Target, an IclR family transcriptional regulator from Actinomycetes: MHFARRDDAYVLYLASREARDTVRVVSRVGRRLPAHLTALGQALLAELTTAEVDAILPAELTALTPHTVTDRTALHAELARTRDRGWALEREQGTPGVSCLSAPVHYRIPATDAISCSMPVASASEQEVARVAKAVVSHTTALASTLRRHGIR

Starting nanobody: QVQLQESGGGLVQAGGSLRLSCAASGSISSNNMMGWYRQAPGKEREFVATILTSGTTAYADSVKGRFTISRDNAKNTVYLQMNSLKPEDTAVYYCAVIDLDPLTNEPIGPYWGQGTQVTVSS

Co-folded model of the target and the binder:
Amino acid sequence: MHFARRDDAYVLYLASREARDTVRVVSRVGRRLPAHLTALGQALLAELTTAEVDAILPAELTALTPHTVTDRTALHAELARTRDRGWALEREQGTPGVSCLSAPVHYRIPATDAISCSMPVASASEQEVARVAKAVVSHTTALASTLRRHGIR
Amino acid sequence: QVQLQESGGGLVQAGGSLRLSCAASGSISSNNMMGWYRQAPGKEREFVATILTSGTTAYADSVKGRFTISRDNAKNTVYLQMNSLKPEDTAVYYCAVIDLDPLTNEPIGPYWGQGTQVTVSS
Repeated sequence: MHFARRDDAYVLYLASREARDTVRVVSRVGRRLPAHLTALGQALLAELTTAEVDAILPAELTALTPHTVTDRTALHAELARTRDRGWALEREQGTPGVSCLSAPVHYRIPATDAISCSMPVASASEQEVARVAKAVVSHTTALASTLRRHGIR
Repeated sequence: QVQLQESGGGLVQAGGSLRLSCAASGSISSNNMMGWYRQAPGKEREFVATILTSGTTAYADSVKGRFTISRDNAKNTVYLQMNSLKPEDTAVYYCAVIDLDPLTNEPIGPYWGQGTQVTVSS
């Protein structure tokens, strides 16, 4: 799992929980990645209006894989789905073979921080996505509640 | 990186007591939040109690008056004294650390422990 913060058109990876029994993914802590192609970024961009998103993102969106969504209309459709369900899902947009799911941490509104979970795209069935979504939303809800109780904003 | 070592879980009869401990090591800010969360089978992870390095505490309503959180800042160790235990308290208890940026007070984390089982028999 990764914890990250949005900075304009990018997400900054701030912390990770190492999984001892999974395939090692190169740590993203300290990296900045384009928000539009990460589940973290999509979860946080979905906190904004369409106009606010367009003001933040560059005119041309970088592609890292053939699956990266670079069409502005398609991106906004995905952000609308993200707003509706409360979590973002991206399939292979940043890394071939990898799918990520993310939810915002609502200690601030609009949220600036999110948590993500990665899974092999081959394992990302509808049932597995639903299971992971519930777990990620449970974690972000618990974290947000804790931060609000202590007045962190 | 932060590493968490939990201890003190077990089986206890209703009305009994347990004391959980969690020691944090690694790169931790002197300004942080430590706490406990729990997850029962088939349920979502829920907040139990947290404590800031300042000593300020927060509790879930379900545990207020029964559970007491404390910490030793020199050891980066958090404790949960659980009294008047009920079968509903049966869960895996997870230690957590959330770093707080000393300049902005912005959170970094959470970092989780492995969990320790608490089972309260009726």

The site centers on a target helix bearing L143, T146, R149 and H150, which the nanobody meets with its framework and all three CDRs. CDR3 also reaches target R5, A15, Y107 and R108. Numbering is sequential along each chain, with no antibody scheme.

All structures and binding effects here come from computer prediction, not laboratory measurement. Each variant changes the baseline, the best nanobody so far.

## Variant 1

In CDR3, P107 rests on target Y107 and L147, and P110 on target L143. What does P107→L + P110→A do?

Prediction: Computed binding goes down. Both positions keep their contacts and L107 adds target F3, but binder M33 and T50 stop packing against target T146. Replacing both prolines may loosen the loop.

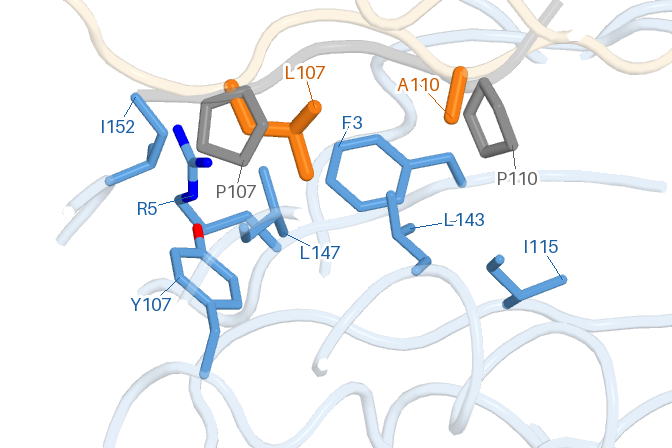
P107→L + P110→A near target F3, Y107, L143 and L147, with old side chains gray, new ones orange and target residues blue. In every panel, a dashed line is a polar contact in that particular model; some don't hold up in repeat predictions, and the text doesn't count them.

## Variant 2

CDR2's L52 lies against target H150, while CDR3's G109 grazes target F3, A15 and L143. How does L52→Y + G109→Y fare?

Prediction: This is expected to be a much weaker binder, and no reliable binding arrangement emerges. Either new ring could crowd the interface.

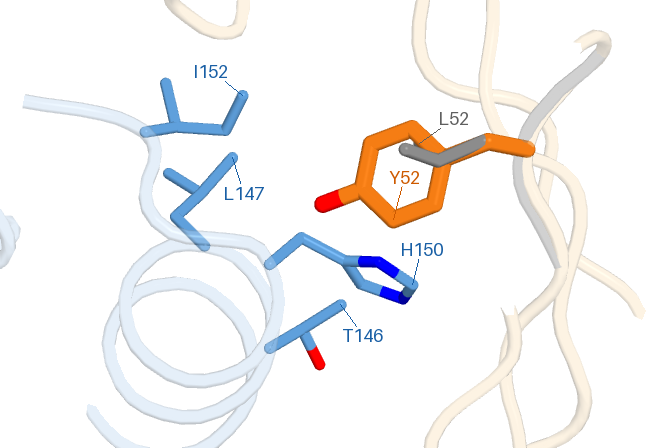
L52→Y overlaid on the baseline pose, near target T146 and H150.

## Variant 3

T50 in CDR2 touches target T146 and hydrogen-bonds to target H150. What follows from T50→H?

Prediction: Computed binding drops sharply, and the nanobody cannot be placed with confidence. Histidine can hydrogen-bond too, but is probably too bulky here.

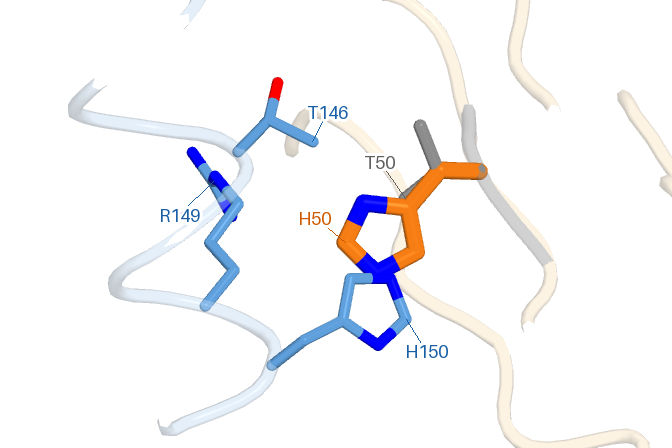
T50→H overlaid on the baseline pose, near target T146, R149 and H150.

## Variant 4

CDR2's T57 brushes target H150, while CDR3's P107, P110 and Y111 contact target L147, L143 and A15, respectively. What about T57→R + P107→K + P110→G + Y111→I?

Prediction: Computed binding goes far down, with no dependable pose. Added charge and lost hydrophobic packing are plausible causes, but no single change can be blamed.

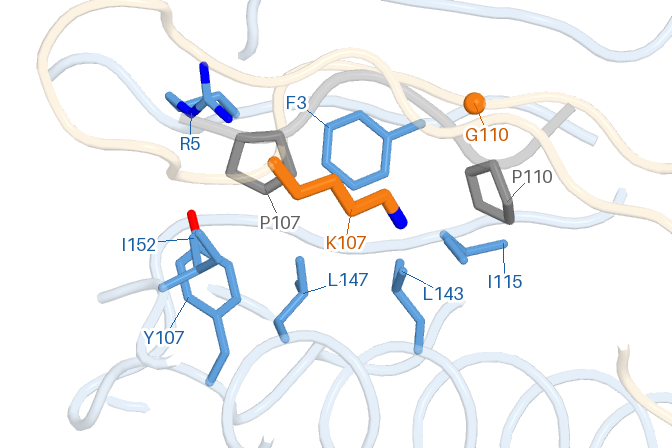
P107→K + P110→G overlaid on the baseline pose, near target Y107, L143 and L147.

## Variant 5

Binder P110 sits against target L143. What does P110→L do?

Prediction: Computed binding goes up, and L110 joins the baseline. It still touches L143, while binder I98 gains target T146 and binder P107 gains target F3, although two contacts elsewhere lapse. Leucine probably fills this hydrophobic patch more fully.

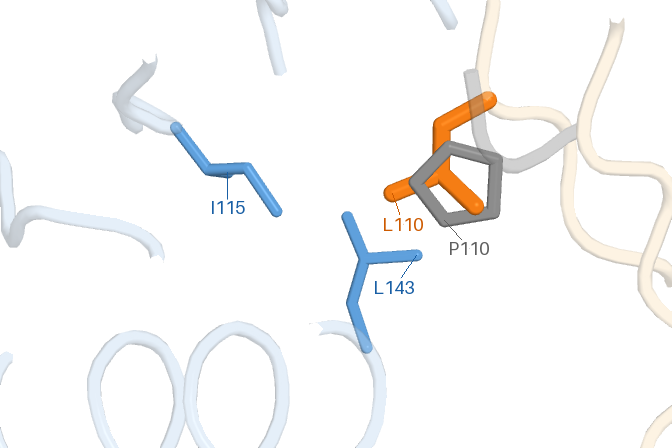
P110→L beside target I115 and L143.

## Variant 6

CDR3's E106 packs against target R5 and R108, forming salt bridges with both. How does E106→D compare?

Prediction: A weaker binder is expected. Only the bridge to R108 survives. Aspartate has the same charge but is one carbon shorter, so reach seems to matter.

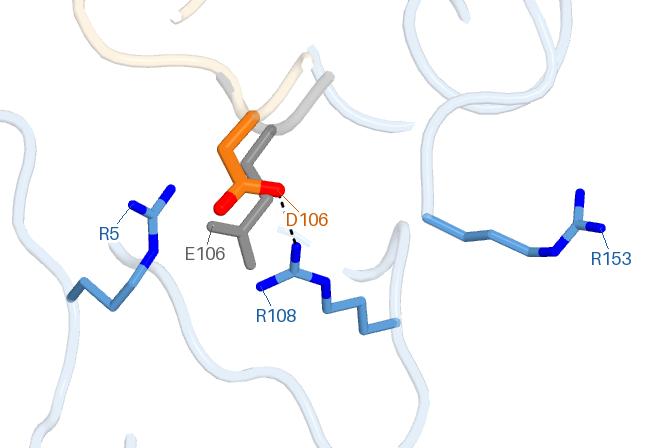
E106→D near target R5 and R108.

## Variant 7

Binder P107 now touches target F3, Y107 and L147, and its backbone hydrogen-bonds to target R5. What does P107→L do alone?

Prediction: Computed binding goes down. Leucine keeps the hydrogen bond and both aromatic neighbors but loses L147. Proline's compact ring may seat better and steady the loop.

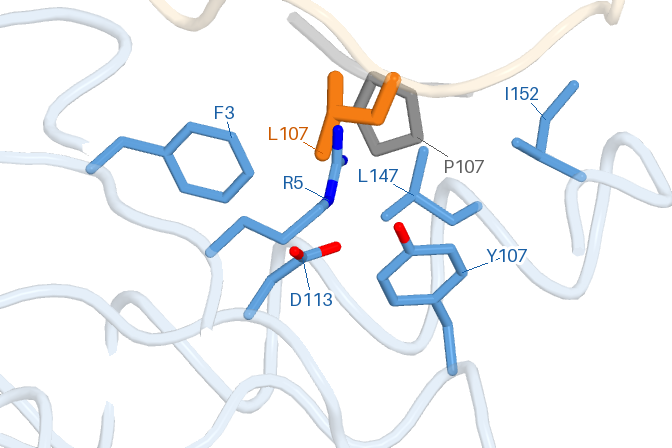
P107→L among target F3, R5, Y107 and L147.

## Variant 8

In CDR3, N105 skims target I152, and E106 pairs with target R5 and R108. What comes of N105→Q + E106→R?

Prediction: The variant is expected to be a stronger binder, and both changes are kept. Q105 still only skims I152. R106 packs against the two target arginines despite their like charge, hydrogen-bonds to target Y107 and T112, and forms a salt bridge with target D113. These bonds may outweigh the repulsion, though this variant cannot divide the credit between its changes.

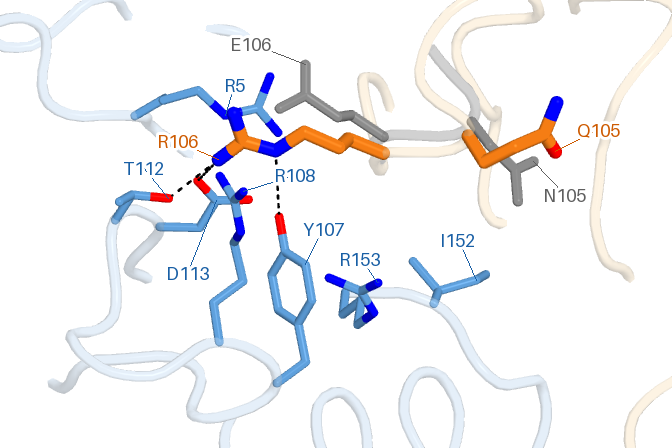
N105→Q + E106→R near target R5, Y107, R108, T112 and D113.

## Variant 9

Binder L52 leans on target H150. What is the effect of L52→P?

Prediction: Computed binding falls steeply. Proline still touches H150, so the contacts do not explain the loss. Its constrained backbone might distort CDR2.

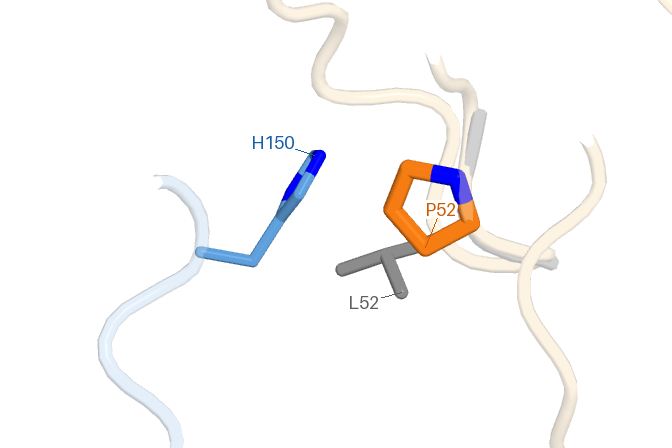
L52→P beside target H150.

## Variant 10

Binder L110 covers target L143. What happens with L110→Q?

Prediction: A far weaker binder is expected. The nanobody adopts a different pose, with Q110 against target P34 and sharing a backbone hydrogen bond with target G30. A polar amide probably suits the original hydrophobic patch poorly.

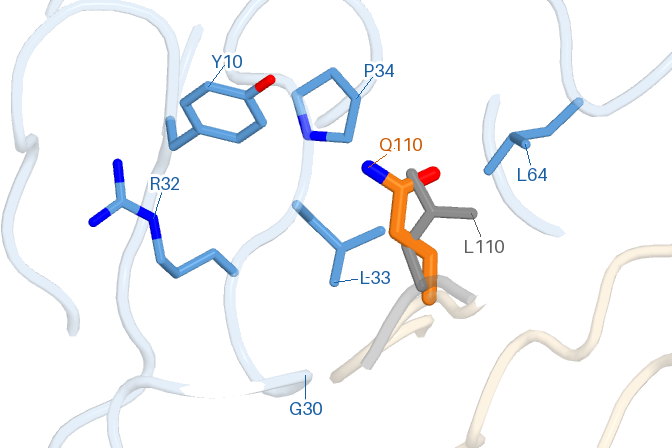
L110→Q with the two binders overlaid, near target G30 and P34.

## Variant 11

Binder R106 lies along target R5 and R108 and bonds to target Y107, T112 and D113. How does R106→M fare?

Prediction: Computed binding goes down. Methionine keeps the packing and removes the like charge, but forfeits the hydrogen bonds and salt bridge. This suggests that those polar contacts are worth the repulsion.

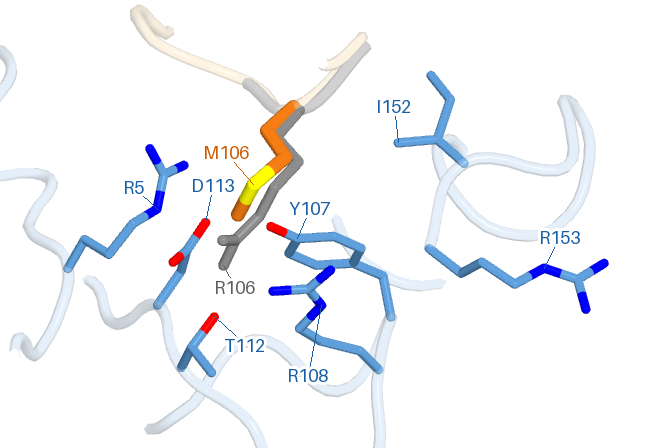
R106→M near target R5, R108, T112 and D113.

## Variant 12

Binder T50 meets target T146 and hydrogen-bonds to target H150. What does T50→L do?

Prediction: The expected result is a much weaker binder. Leucine loses the hydrogen bond and hardly reaches T146. The pose shifts, breaking backbone hydrogen bonds from binder R45, Y59 and W112. Together with T50→H, this points to a spot suited to a small polar side chain.

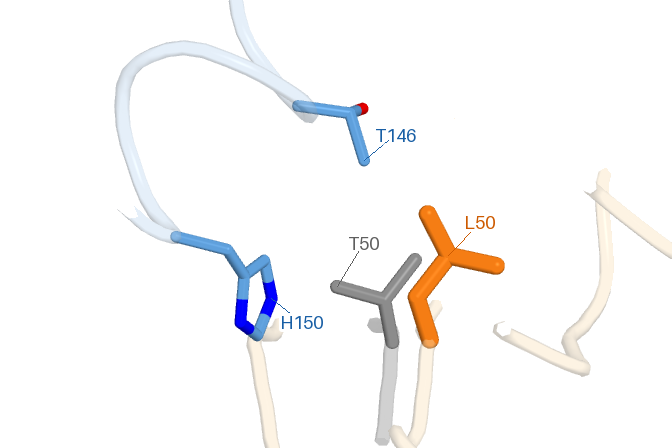
T50→L near target T146 and H150.

## Variant 13

D99 in CDR3 has no consistent contact with the target. What follows from D99→E?

Prediction: Computed binding goes up, and E99 is carried forward. It makes no lasting contact either, and binder R45 loses a hydrogen bond to target H139, so the contacts leave the gain unexplained.

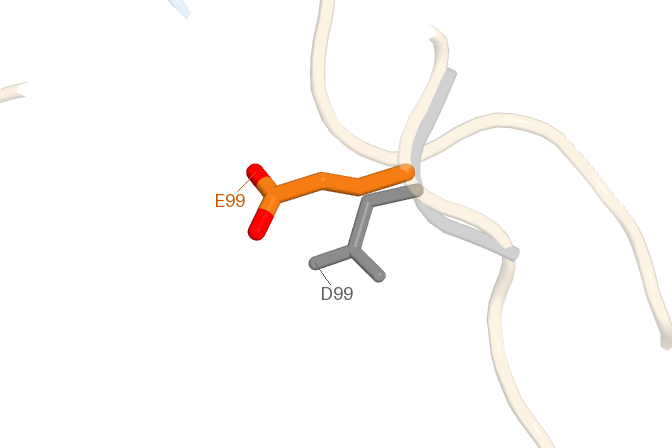
D99→E, with no target residue close enough to draw.

## Variant 14

CDR1's M33 rests on target T146 and H150. How does M33→W compare?

Prediction: Computed binding goes down by a wide margin. Tryptophan adds target L147 and I152, and CDR3 gains backbone hydrogen bonds to target A15, but binder Y59 and W112 lose theirs to target R149 and R17. The large ring may pry other parts of the interface apart.

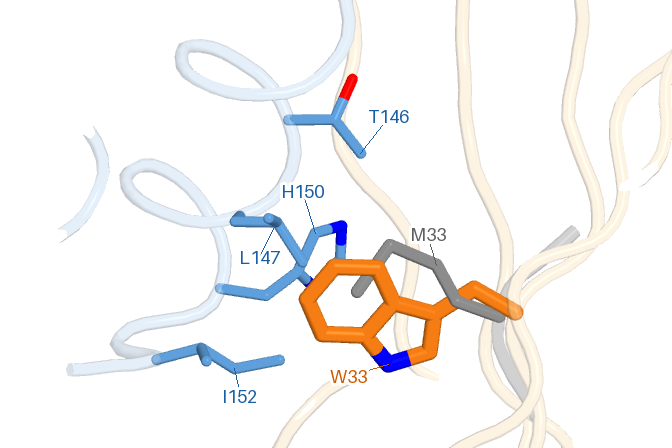
M33→W among target T146, L147, H150 and I152.

## Variant 15

In CDR2, L52 contacts target H150, T56 and T57 graze it, and S54 has no regular target partner. What does L52→Q + S54→D + T56→N + T57→A do?

Prediction: This is expected to be a stronger binder, and all four changes are kept. Q52 both packs against H150 and hydrogen-bonds to it, while the other three remain peripheral. Binder M33 gains target I152 and binder E44 forms a salt bridge with target K134, although binder W112 loses a backbone hydrogen bond to target R17. The Q52 bond may help, but its effect is not isolated.

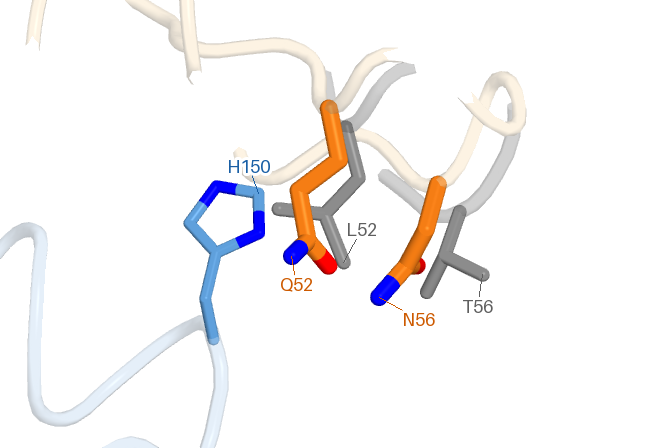
L52→Q + T56→N beside target H150.

## The resulting design

Variant 15 is the best overall, with a confidently modelled interface and far stronger predicted binding than the start. It carries L52→Q + S54→D + T56→N + T57→A + D99→E + N105→Q + E106→R + P110→L.

Final nanobody: QVQLQESGGGLVQAGGSLRLSCAASGSISSNNMMGWYRQAPGKEREFVATIQTDGNAAYADSVKGRFTISRDNAKNTVYLQMNSLKPEDTAVYYCAVIELDPLTQRPIGLYWGQGTQVTVSS

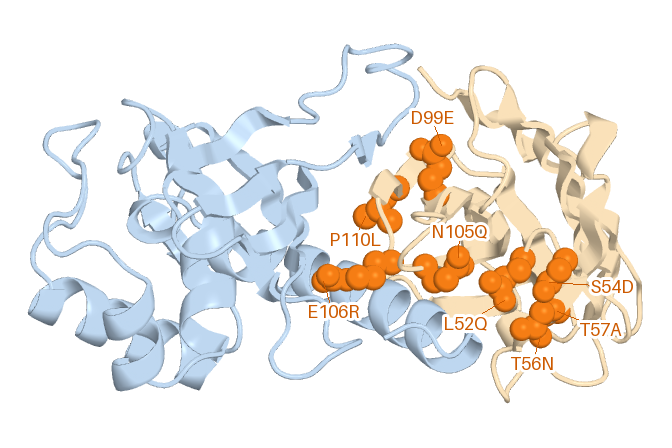
The final complex, with the target pale blue, the binder pale orange and side chains that differ from the start as orange spheres.

## What this target wants

Along the target helix, the predictions favor a close fit around T146 and H150: flexible methionine at binder position 33, small polar threonine at 50, and leucine or glutamine at 52. Binder Y37, E44, F47 and Y59 support this face, though none was varied.

In CDR3, they favor proline at 107 and hydrophobic leucine at 110, against the target patch formed by F3, I115, L143 and L147. Position 106 does best with a long, charged side chain, particularly arginine reaching target D113. Glutamate at 99 is preferred for reasons that remain unclear.

The predictions argue against added bulk at binder positions 33 and 50, proline at 52, aspartate or methionine at 106, leucine at 107 and polar glutamine at 110. Extra local contacts are no guarantee of a better design when others are lost across the interface.